Side-chain substitutions in a nanobody designed against RsbR

A glutamate on a helix of the target, the RsbT co-antagonist protein RsbR from Acidobacteriaceae, stood out in the binding site, because all three complementarity-determining regions (CDRs) of the starting nanobody met there. All structures and outcomes given here were computed by structure prediction rather than measured, and real binding may differ.

Target sequence: MAKEAAPARVMESVATILEAEAESTIAEWLERVQVEPRIVGIPMEDAERSAHLPQLFRDLVSRLRYPLPLGTHALVSRAASEHGEIRQRQGYSAAMLVEESRMLQVSIFQTLQNNLNKVDFSLLLVGVMAIADEVDSQLAQAMTRFVAVSSHHPTDAEGLRIGPAAEGRA

Starting nanobody sequence: QVQLQESGGGLVQAGGSLRLSCAASGSDVSLHNMTWYRQAPGKQREWVATMAKDGGTKYASSVEGRFTLSRDNAKNTVYLQMNSLKPEDTAVYYCNLRKGLQKYWGQGTQVTVSS

Backbone model:
């Protein structure tokens, strides 16, 4: 019976590269973020700024090893959602959250470009699409939580808070 | 073994100018982000300006238009030209080189702007 298809081998080689290069990719991302004035204007140690990335990389590697249908399915990521909440508390704007995710995609693809000699090119685009889909899904989950905890947004389940917090009748 | 040495600090009257230098050894400044930070007494270290490894420059809003980065690759040195200095610019200025996760710092150079 069919077991290992060529697409599975391509995804495994990309997954192996990203897993092995996670720390160097995060380091390159930190260098990229360092040139964005709005983000570096919020003082933060490297460990705190990149705290979400180890788990998000593990989720990405898992997505590549155990693929989901592109564009219609996503891993649920508590880490991405928590990251969105943390960034809101740290004073990021929504635009800054998008910017750092955009830079992360560039850093990931630069890692692949630097390791092209280890990739079977026949199905490389499938890996690229899966990476982009997962990174965008993680951003969407982070942004959903970011918006929900915004000081100008969270109204309970009511959506449109009418006045003072009239929990109960007081 | 990466070492950075800042120089060019001093006392200057408001409105004056200084040029800080950051000479590097053990690494090529053209291959890394080079960043200036400053720290006034009792305050957190504050980002001032970055020269990205691709040569692009970015500045904090408080110094943009007054401070200018440049680089001399033959001398392996980055410069911060500081014009129209204000008392608020008084601080120890630190040069930083980022090499992946490793950050290297100089000893700092004092800039004092009198009113």
């Amino acid at each position: 019976m069919a077991k290992e298809a060529a697409p599975a081998r391509v995804m495994e080689s990309v997954a192996t590269i990203l897993e092995a290069e996670a720390e160097s990719t995060i380091a390159e991302w930190l260098e990229r973020v360092q040139v964005e004035p709005r983000i570096v204007g919020i003082p933060m140690e490297d460990a705190e700024r990149s705290a979400h990335l180890p788990q998000l990389f593990r989720d990405l590697v898992s997505r590549l090893r155990y693929p989901l249908p592109l564009g219609t399915h996503a891993l649920v990521s508590r880490a991405a959602s928590e990251h969105g909440e943390i960034r809101q508390r740290q004073g990021y704007s929504a635009a800054m959250l998008v910017e750092e995710s955009r830079m992360l995609q560039v850093s990931i693809f630069q890692t692949l470009q630097n390791n092209l000699n280890k990739v079977d090119f026949s199905l490389l685009l499938v890996g690229v699409m899966a990476i982009a889909d997962e990174v965008d899904s993680q951003l969407a989950q982070a942004m959903t939580r970011f918006v929900a905890v915004s000081s100008h947004h969270p109204t309970d389940a009511e959506g449109l808070r009418i006045g003072p917090a009239a929990e109960g009748r007081a | 073994q990466v070492q950075l040495q800042e120089s060019g600090g001093g006392l200057v009257q408001a409105g004056g100018s200084l040029r800080l230098s950051c000479a590097a050894s053990g690494s090529d400044v053209s291959l890394h982000n080079m960043t200036w930070y400053r720290q006034a007494p009792g305050k957190q270290r504050e980002w001032v300006a970055t020269m990205a490894k691709d040569g692009g420059t970015k500045y904090a809003s408080s110094v943009e238009g007054r401070f200018t980065l440049s680089r001399d690759n033959a001398k392996n040195t980055v410069y911060l030209q500081m014009n129209s200095l204000k008392p608020e610019d008084t601080a120890v200025y630190y040069c930083n080189l980022r090499k992946g996760l490793q950050k290297y710092w100089g000893q700092g150079t004092q800039v004092t702007v009198s009113s």

Residues were numbered sequentially along each chain, not by an antibody scheme. The glutamate, target E31, formed a salt bridge with binder K53, hydrogen bonded to the backbone of binder G100, and offered its own backbone to binder N33. Binder R98 lay against it and, like N33 and T35, hydrogen bonded to target Q34. Binder R98 and K103 both paired with target D46. Nonpolar contacts flanked this polar center, with binder L101 on target A27, binder W47 on target P37 and V40, and binder K58 on target V35 and P37.

In trial 1, the CDR3 substitution L101F was predicted to stabilize the complex. Leucine had reached only target A27, whereas phenylalanine lay against E23, I26, A27 and L30, covering about two turns of helix. The broad ring probably buried more of this largely nonpolar surface, outweighing the loss of a contact between binder K58 and target P37. L101F was carried forward.

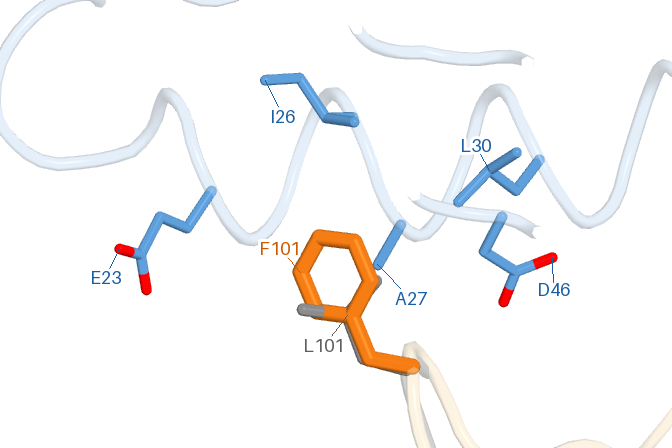
L101F beside target E23, I26, A27, L30 and D46, with the old side chain in gray, the new one in orange and target residues in blue. These views use one predicted model apiece and draw its polar contacts as dashes; the discussion ignores those that don't recur across predictions.

Trial 2, V29I in CDR1, left predicted stability about the same as in the best design so far. Neither valine nor the slightly larger isoleucine made a lasting contact with the target, and the substitution was not kept.

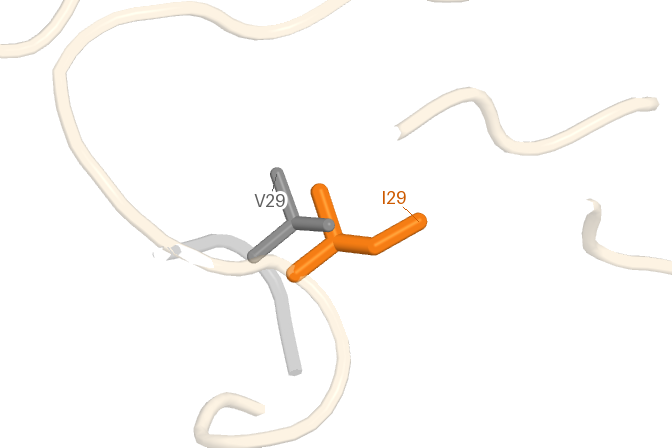
V29I, with no target residue close enough to be drawn.

K99E in CDR3, tested in trial 3, also made little predicted difference. Both side chains only grazed target E31. A charge reversal near a glutamate might have been costly, so the result suggested that position 99 was little involved. Lysine was retained.

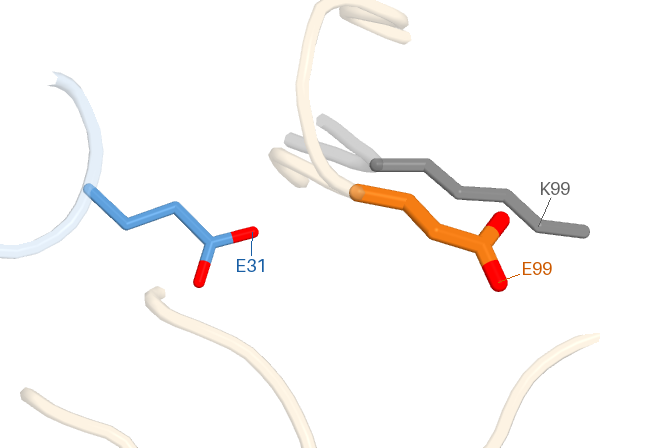
K99E shown with target E31.

Trial 4 combined N33V in CDR1 with R98K in CDR3 and was predicted to destabilize the complex greatly. The nanobody could not be placed reliably, so its new contacts were unknown. Valine lacks the amide with which N33 had bonded to target E31 and Q34, and lysine has fewer hydrogen bond donors than the arginine that had linked target Q34 and D46. This trial could not separate the two effects, and both substitutions were dropped.

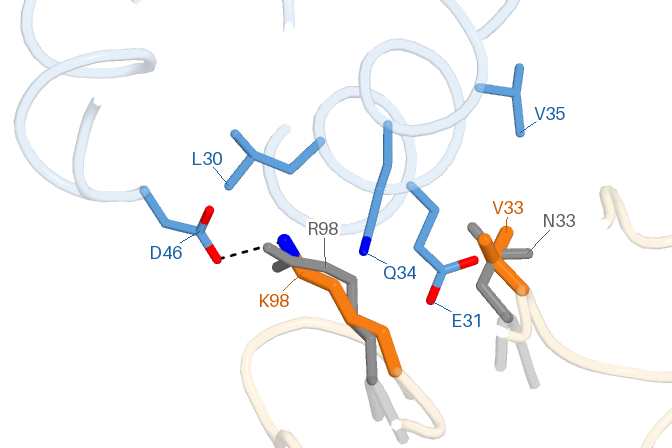
N33V and R98K among target L30, E31, Q34, V35 and D46.

In trial 5, V29I and H32Y together in CDR1 were predicted to stabilize the complex. Neither position held a consistent target contact before or after, so the contacts did not explain the gain. V29I alone had been neutral, which pointed to the tyrosine, either by itself or in combination with isoleucine. Both were carried forward.

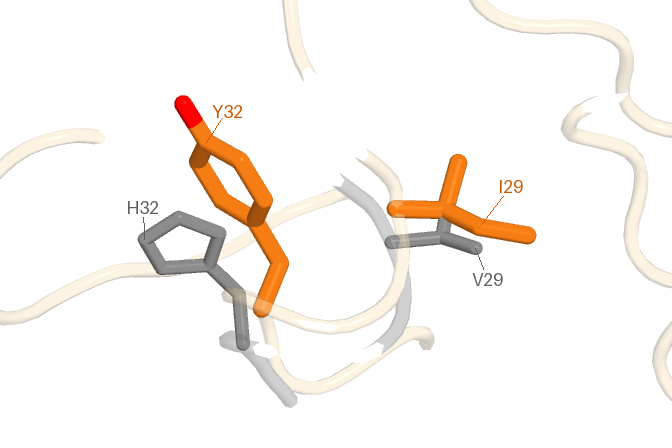
V29I and H32Y, with no target residue near enough to appear.

The CDR2 pair T50L and G56I, in trial 6, was predicted to stabilize the complex further. Threonine had only brushed target Q34 and V35, while leucine packed against both, although binder T35 lost its hydrogen bond to target Q34. Position 56 made no sustained contact as either residue. Fuller nonpolar packing at position 50 was a plausible cause, but neither substitution was tested alone. Both entered the best design so far.

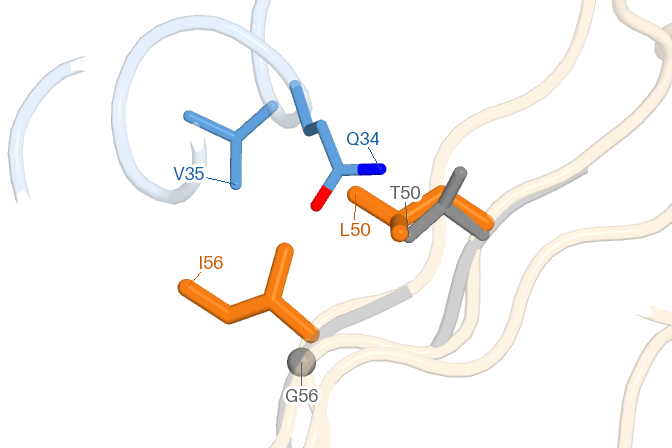
T50L and G56I with target Q34 and V35.

Trial 7 introduced A52L in CDR2 and F101V in CDR3, and a large destabilization was predicted. No dependable arrangement of the two proteins emerged. Valine was probably too short to cover the target surface from E23 to L30 as the ring had done, and leucine may have crowded a spot where alanine had just reached target V35. Either could have been responsible, and neither was kept.

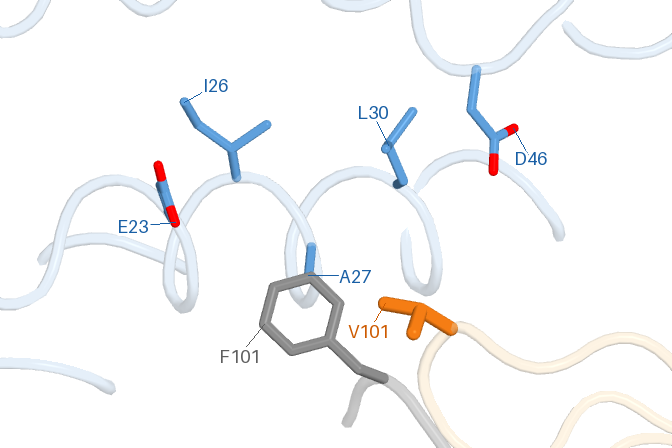
F101V with target E23, I26, A27, L30 and D46.

With L50I and K58P in CDR2, trial 8 was predicted neither to stabilize nor to destabilize the complex appreciably. Isoleucine preserved the packing on target Q34 and V35, proline rested on target V35 and P37 as lysine had in the best design so far, and binder T35 regained its hydrogen bond to target Q34. Position 58 therefore seemed to contribute hydrocarbon surface more than charge. The design kept L50 and K58.

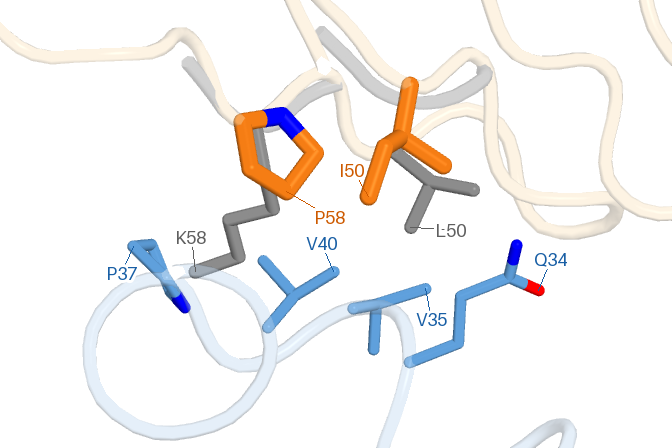
L50I and K58P alongside target Q34, V35, P37 and V40.

N33R, the single substitution of trial 9, was predicted to destabilize the complex severely. Asparagine had bonded to both target Q34 and the backbone of target E31, whereas the arginine variant had no reliable placement. Although a positive charge might seem suited to the neighborhood of E31, the long side chain probably could not fit where a short amide had made two close bonds. It was discarded.

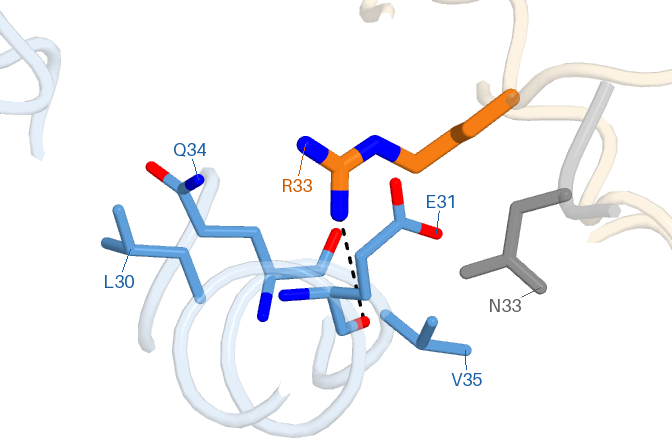
N33R near target L30, E31, Q34 and V35.

Trial 10 paired N33G with L50I and was predicted to destabilize the complex. Glycine lost both hydrogen bonds of asparagine and only skimmed target Q34. Isoleucine still packed against target Q34 and V35, though binder K58 lost its contact with V35. Because L50I had been tolerated in trial 8, the missing amide was the likelier cause. The pair was not adopted.

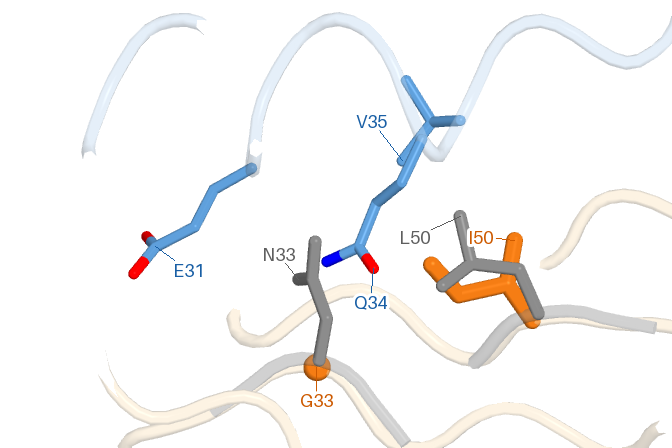
N33G and L50I with target E31, Q34 and V35.

For L50Q in trial 11, the prediction was a large destabilization. Glutamine kept the contact with target V35 but no longer packed against target Q34. That residue changed partners, losing its hydrogen bond to binder N33 while gaining one to binder N96 and, through its backbone, one to binder W47. Binder R98 gained a contact with target L30, and binder K58 lost one with target V35. A polar amide in place of leucine apparently disturbed the arrangement around Q34 by more than the new bonds could repay, and leucine stayed.

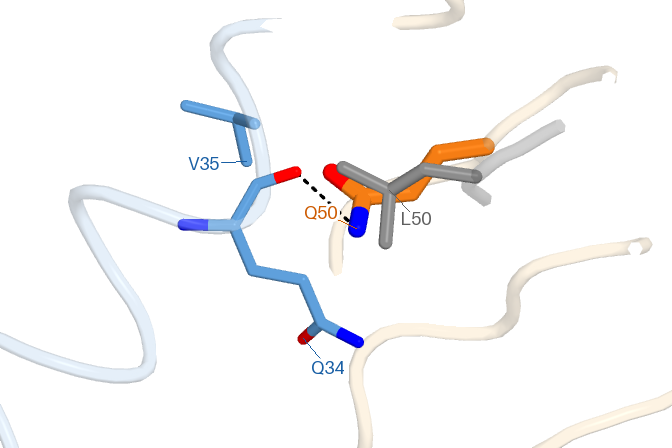
L50Q next to target Q34 and V35.

Trial 12, Y59N in CDR2, left the modelled complex about as stable as before. Tyrosine and asparagine each made only glancing contact with target P37, consistent with a position at the rim where the ring added little. The substitution was not carried forward.

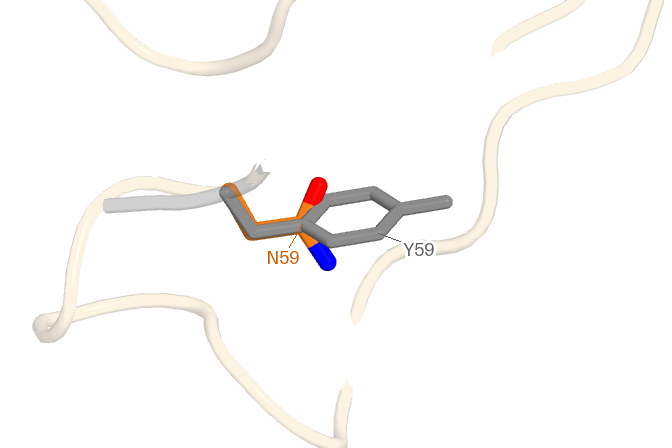
Y59N, with no target residue within drawing range.

In trial 13, R98K alone was predicted to destabilize the complex greatly. In the best design so far, arginine lay against target E31 and formed a salt bridge with target D46, but with lysine no trustworthy binding mode was found. Positive charge was thus not sufficient, and the longer reach and flat guanidinium group of arginine were probably needed to make both contacts. R98 was retained.

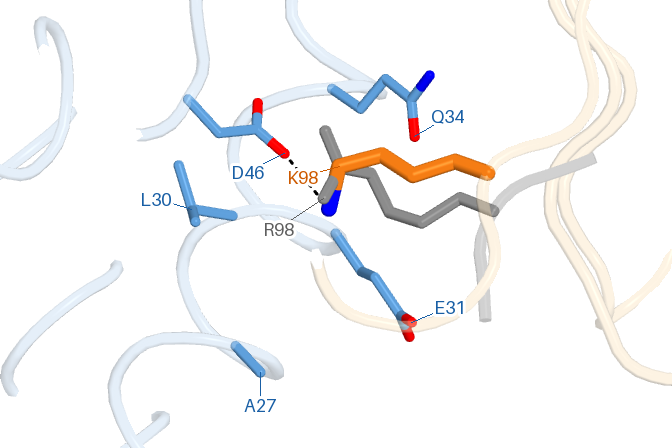
R98K among target A27, L30, E31, Q34 and D46.

F101A, in trial 14, was predicted to destabilize the complex. The packing along target E23, I26, A27 and L30 gave way to marginal contacts with A27 and D46, and the backbone of binder G100 lost its hydrogen bond to target E31. The ring may therefore have both covered the helix and held the adjacent CDR3 backbone in place. Phenylalanine was kept.

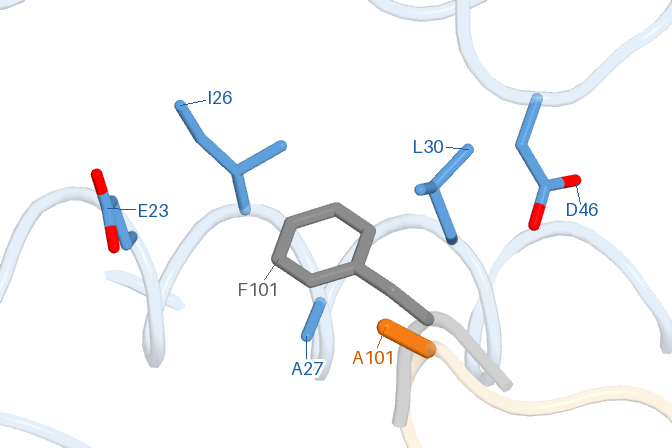
F101A shown with target E23, I26, A27, L30 and D46.

Trial 15 combined N33S and F101Y, which were predicted to destabilize the complex strongly. The resulting model was too uncertain for contacts to be assigned. Serine may have been too short to bridge target E31 and Q34, and tyrosine would have brought a hydroxyl toward the nonpolar patch around target I26 and L30. Their separate effects were unknown, and both were set aside.

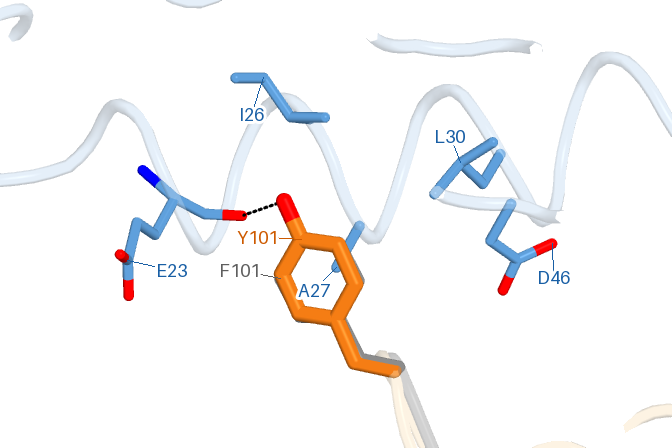
F101Y beside target E23, I26, A27, L30 and D46.

N33H with R98T, in trial 16, likewise gave a large predicted destabilization. The nanobody again had no reliable position on the target. Threonine is short and uncharged and could not have replaced the salt bridge to target D46, while the bulkier histidine may not have matched the hydrogen bond geometry of asparagine. Neither substitution was kept.

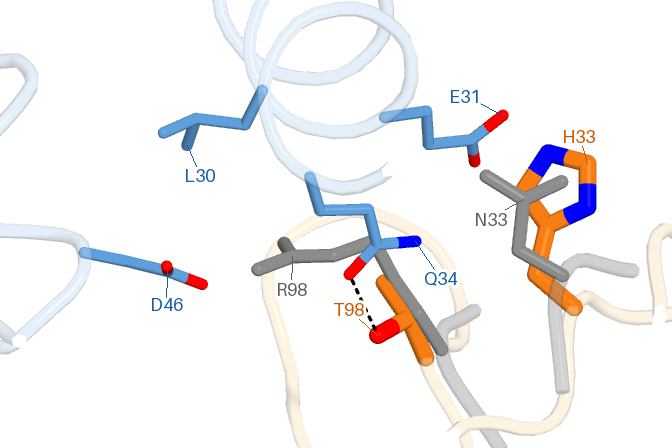
N33H and R98T with target L30, E31, Q34 and D46.

The best design overall was that of trial 6, which carried V29I, H32Y, T50L, G56I and L101F. It was predicted to form a far more stable complex than the starting nanobody, although its interface was modelled with only moderate confidence.

Final nanobody sequence: QVQLQESGGGLVQAGGSLRLSCAASGSDISLYNMTWYRQAPGKQREWVALMAKDGITKYASSVEGRFTLSRDNAKNTVYLQMNSLKPEDTAVYYCNLRKGFQKYWGQGTQVTVSS

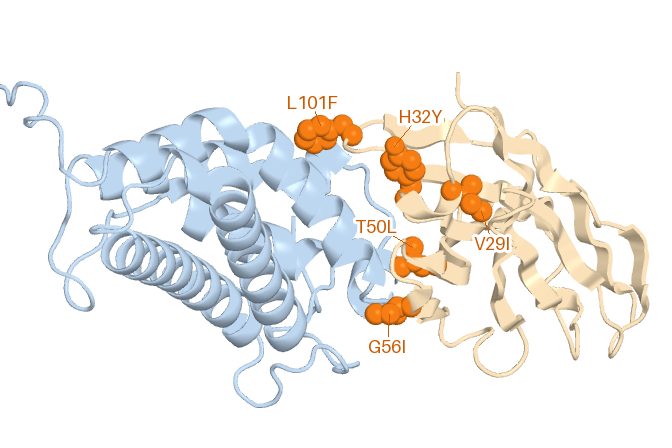
The whole final complex, with the target in pale blue, the binder in pale orange and the side chains that differ from the start as orange spheres.

Taken together, the predictions favored a binder with a closely fitted polar center and nonpolar packing on either side. At the center, they favored asparagine at binder position 33, bonding to target Q34 and the E31 backbone, and arginine at 98, spanning target E31 and D46. Binder K53, G100 and K103 supplied further polar contacts to these two acidic residues, though they were never varied. On one side, phenylalanine at 101 best covered the target helix from E23 to L30. On the other, a branched nonpolar residue at 50, leucine or probably isoleucine, suited target Q34 and V35, next to the packing provided by binder W47 and position 58.

The predictions disfavored a polar glutamine at 50, a small side chain at 101, lysine in place of R98, and every variant that replaced N33. Single substitutions at the peripheral binder positions 29, 59 and 99 made little difference. Y32 and I56 each arrived in a favorable pair without steadily contacting the target, so the predictions supported keeping them but left their roles unexplained.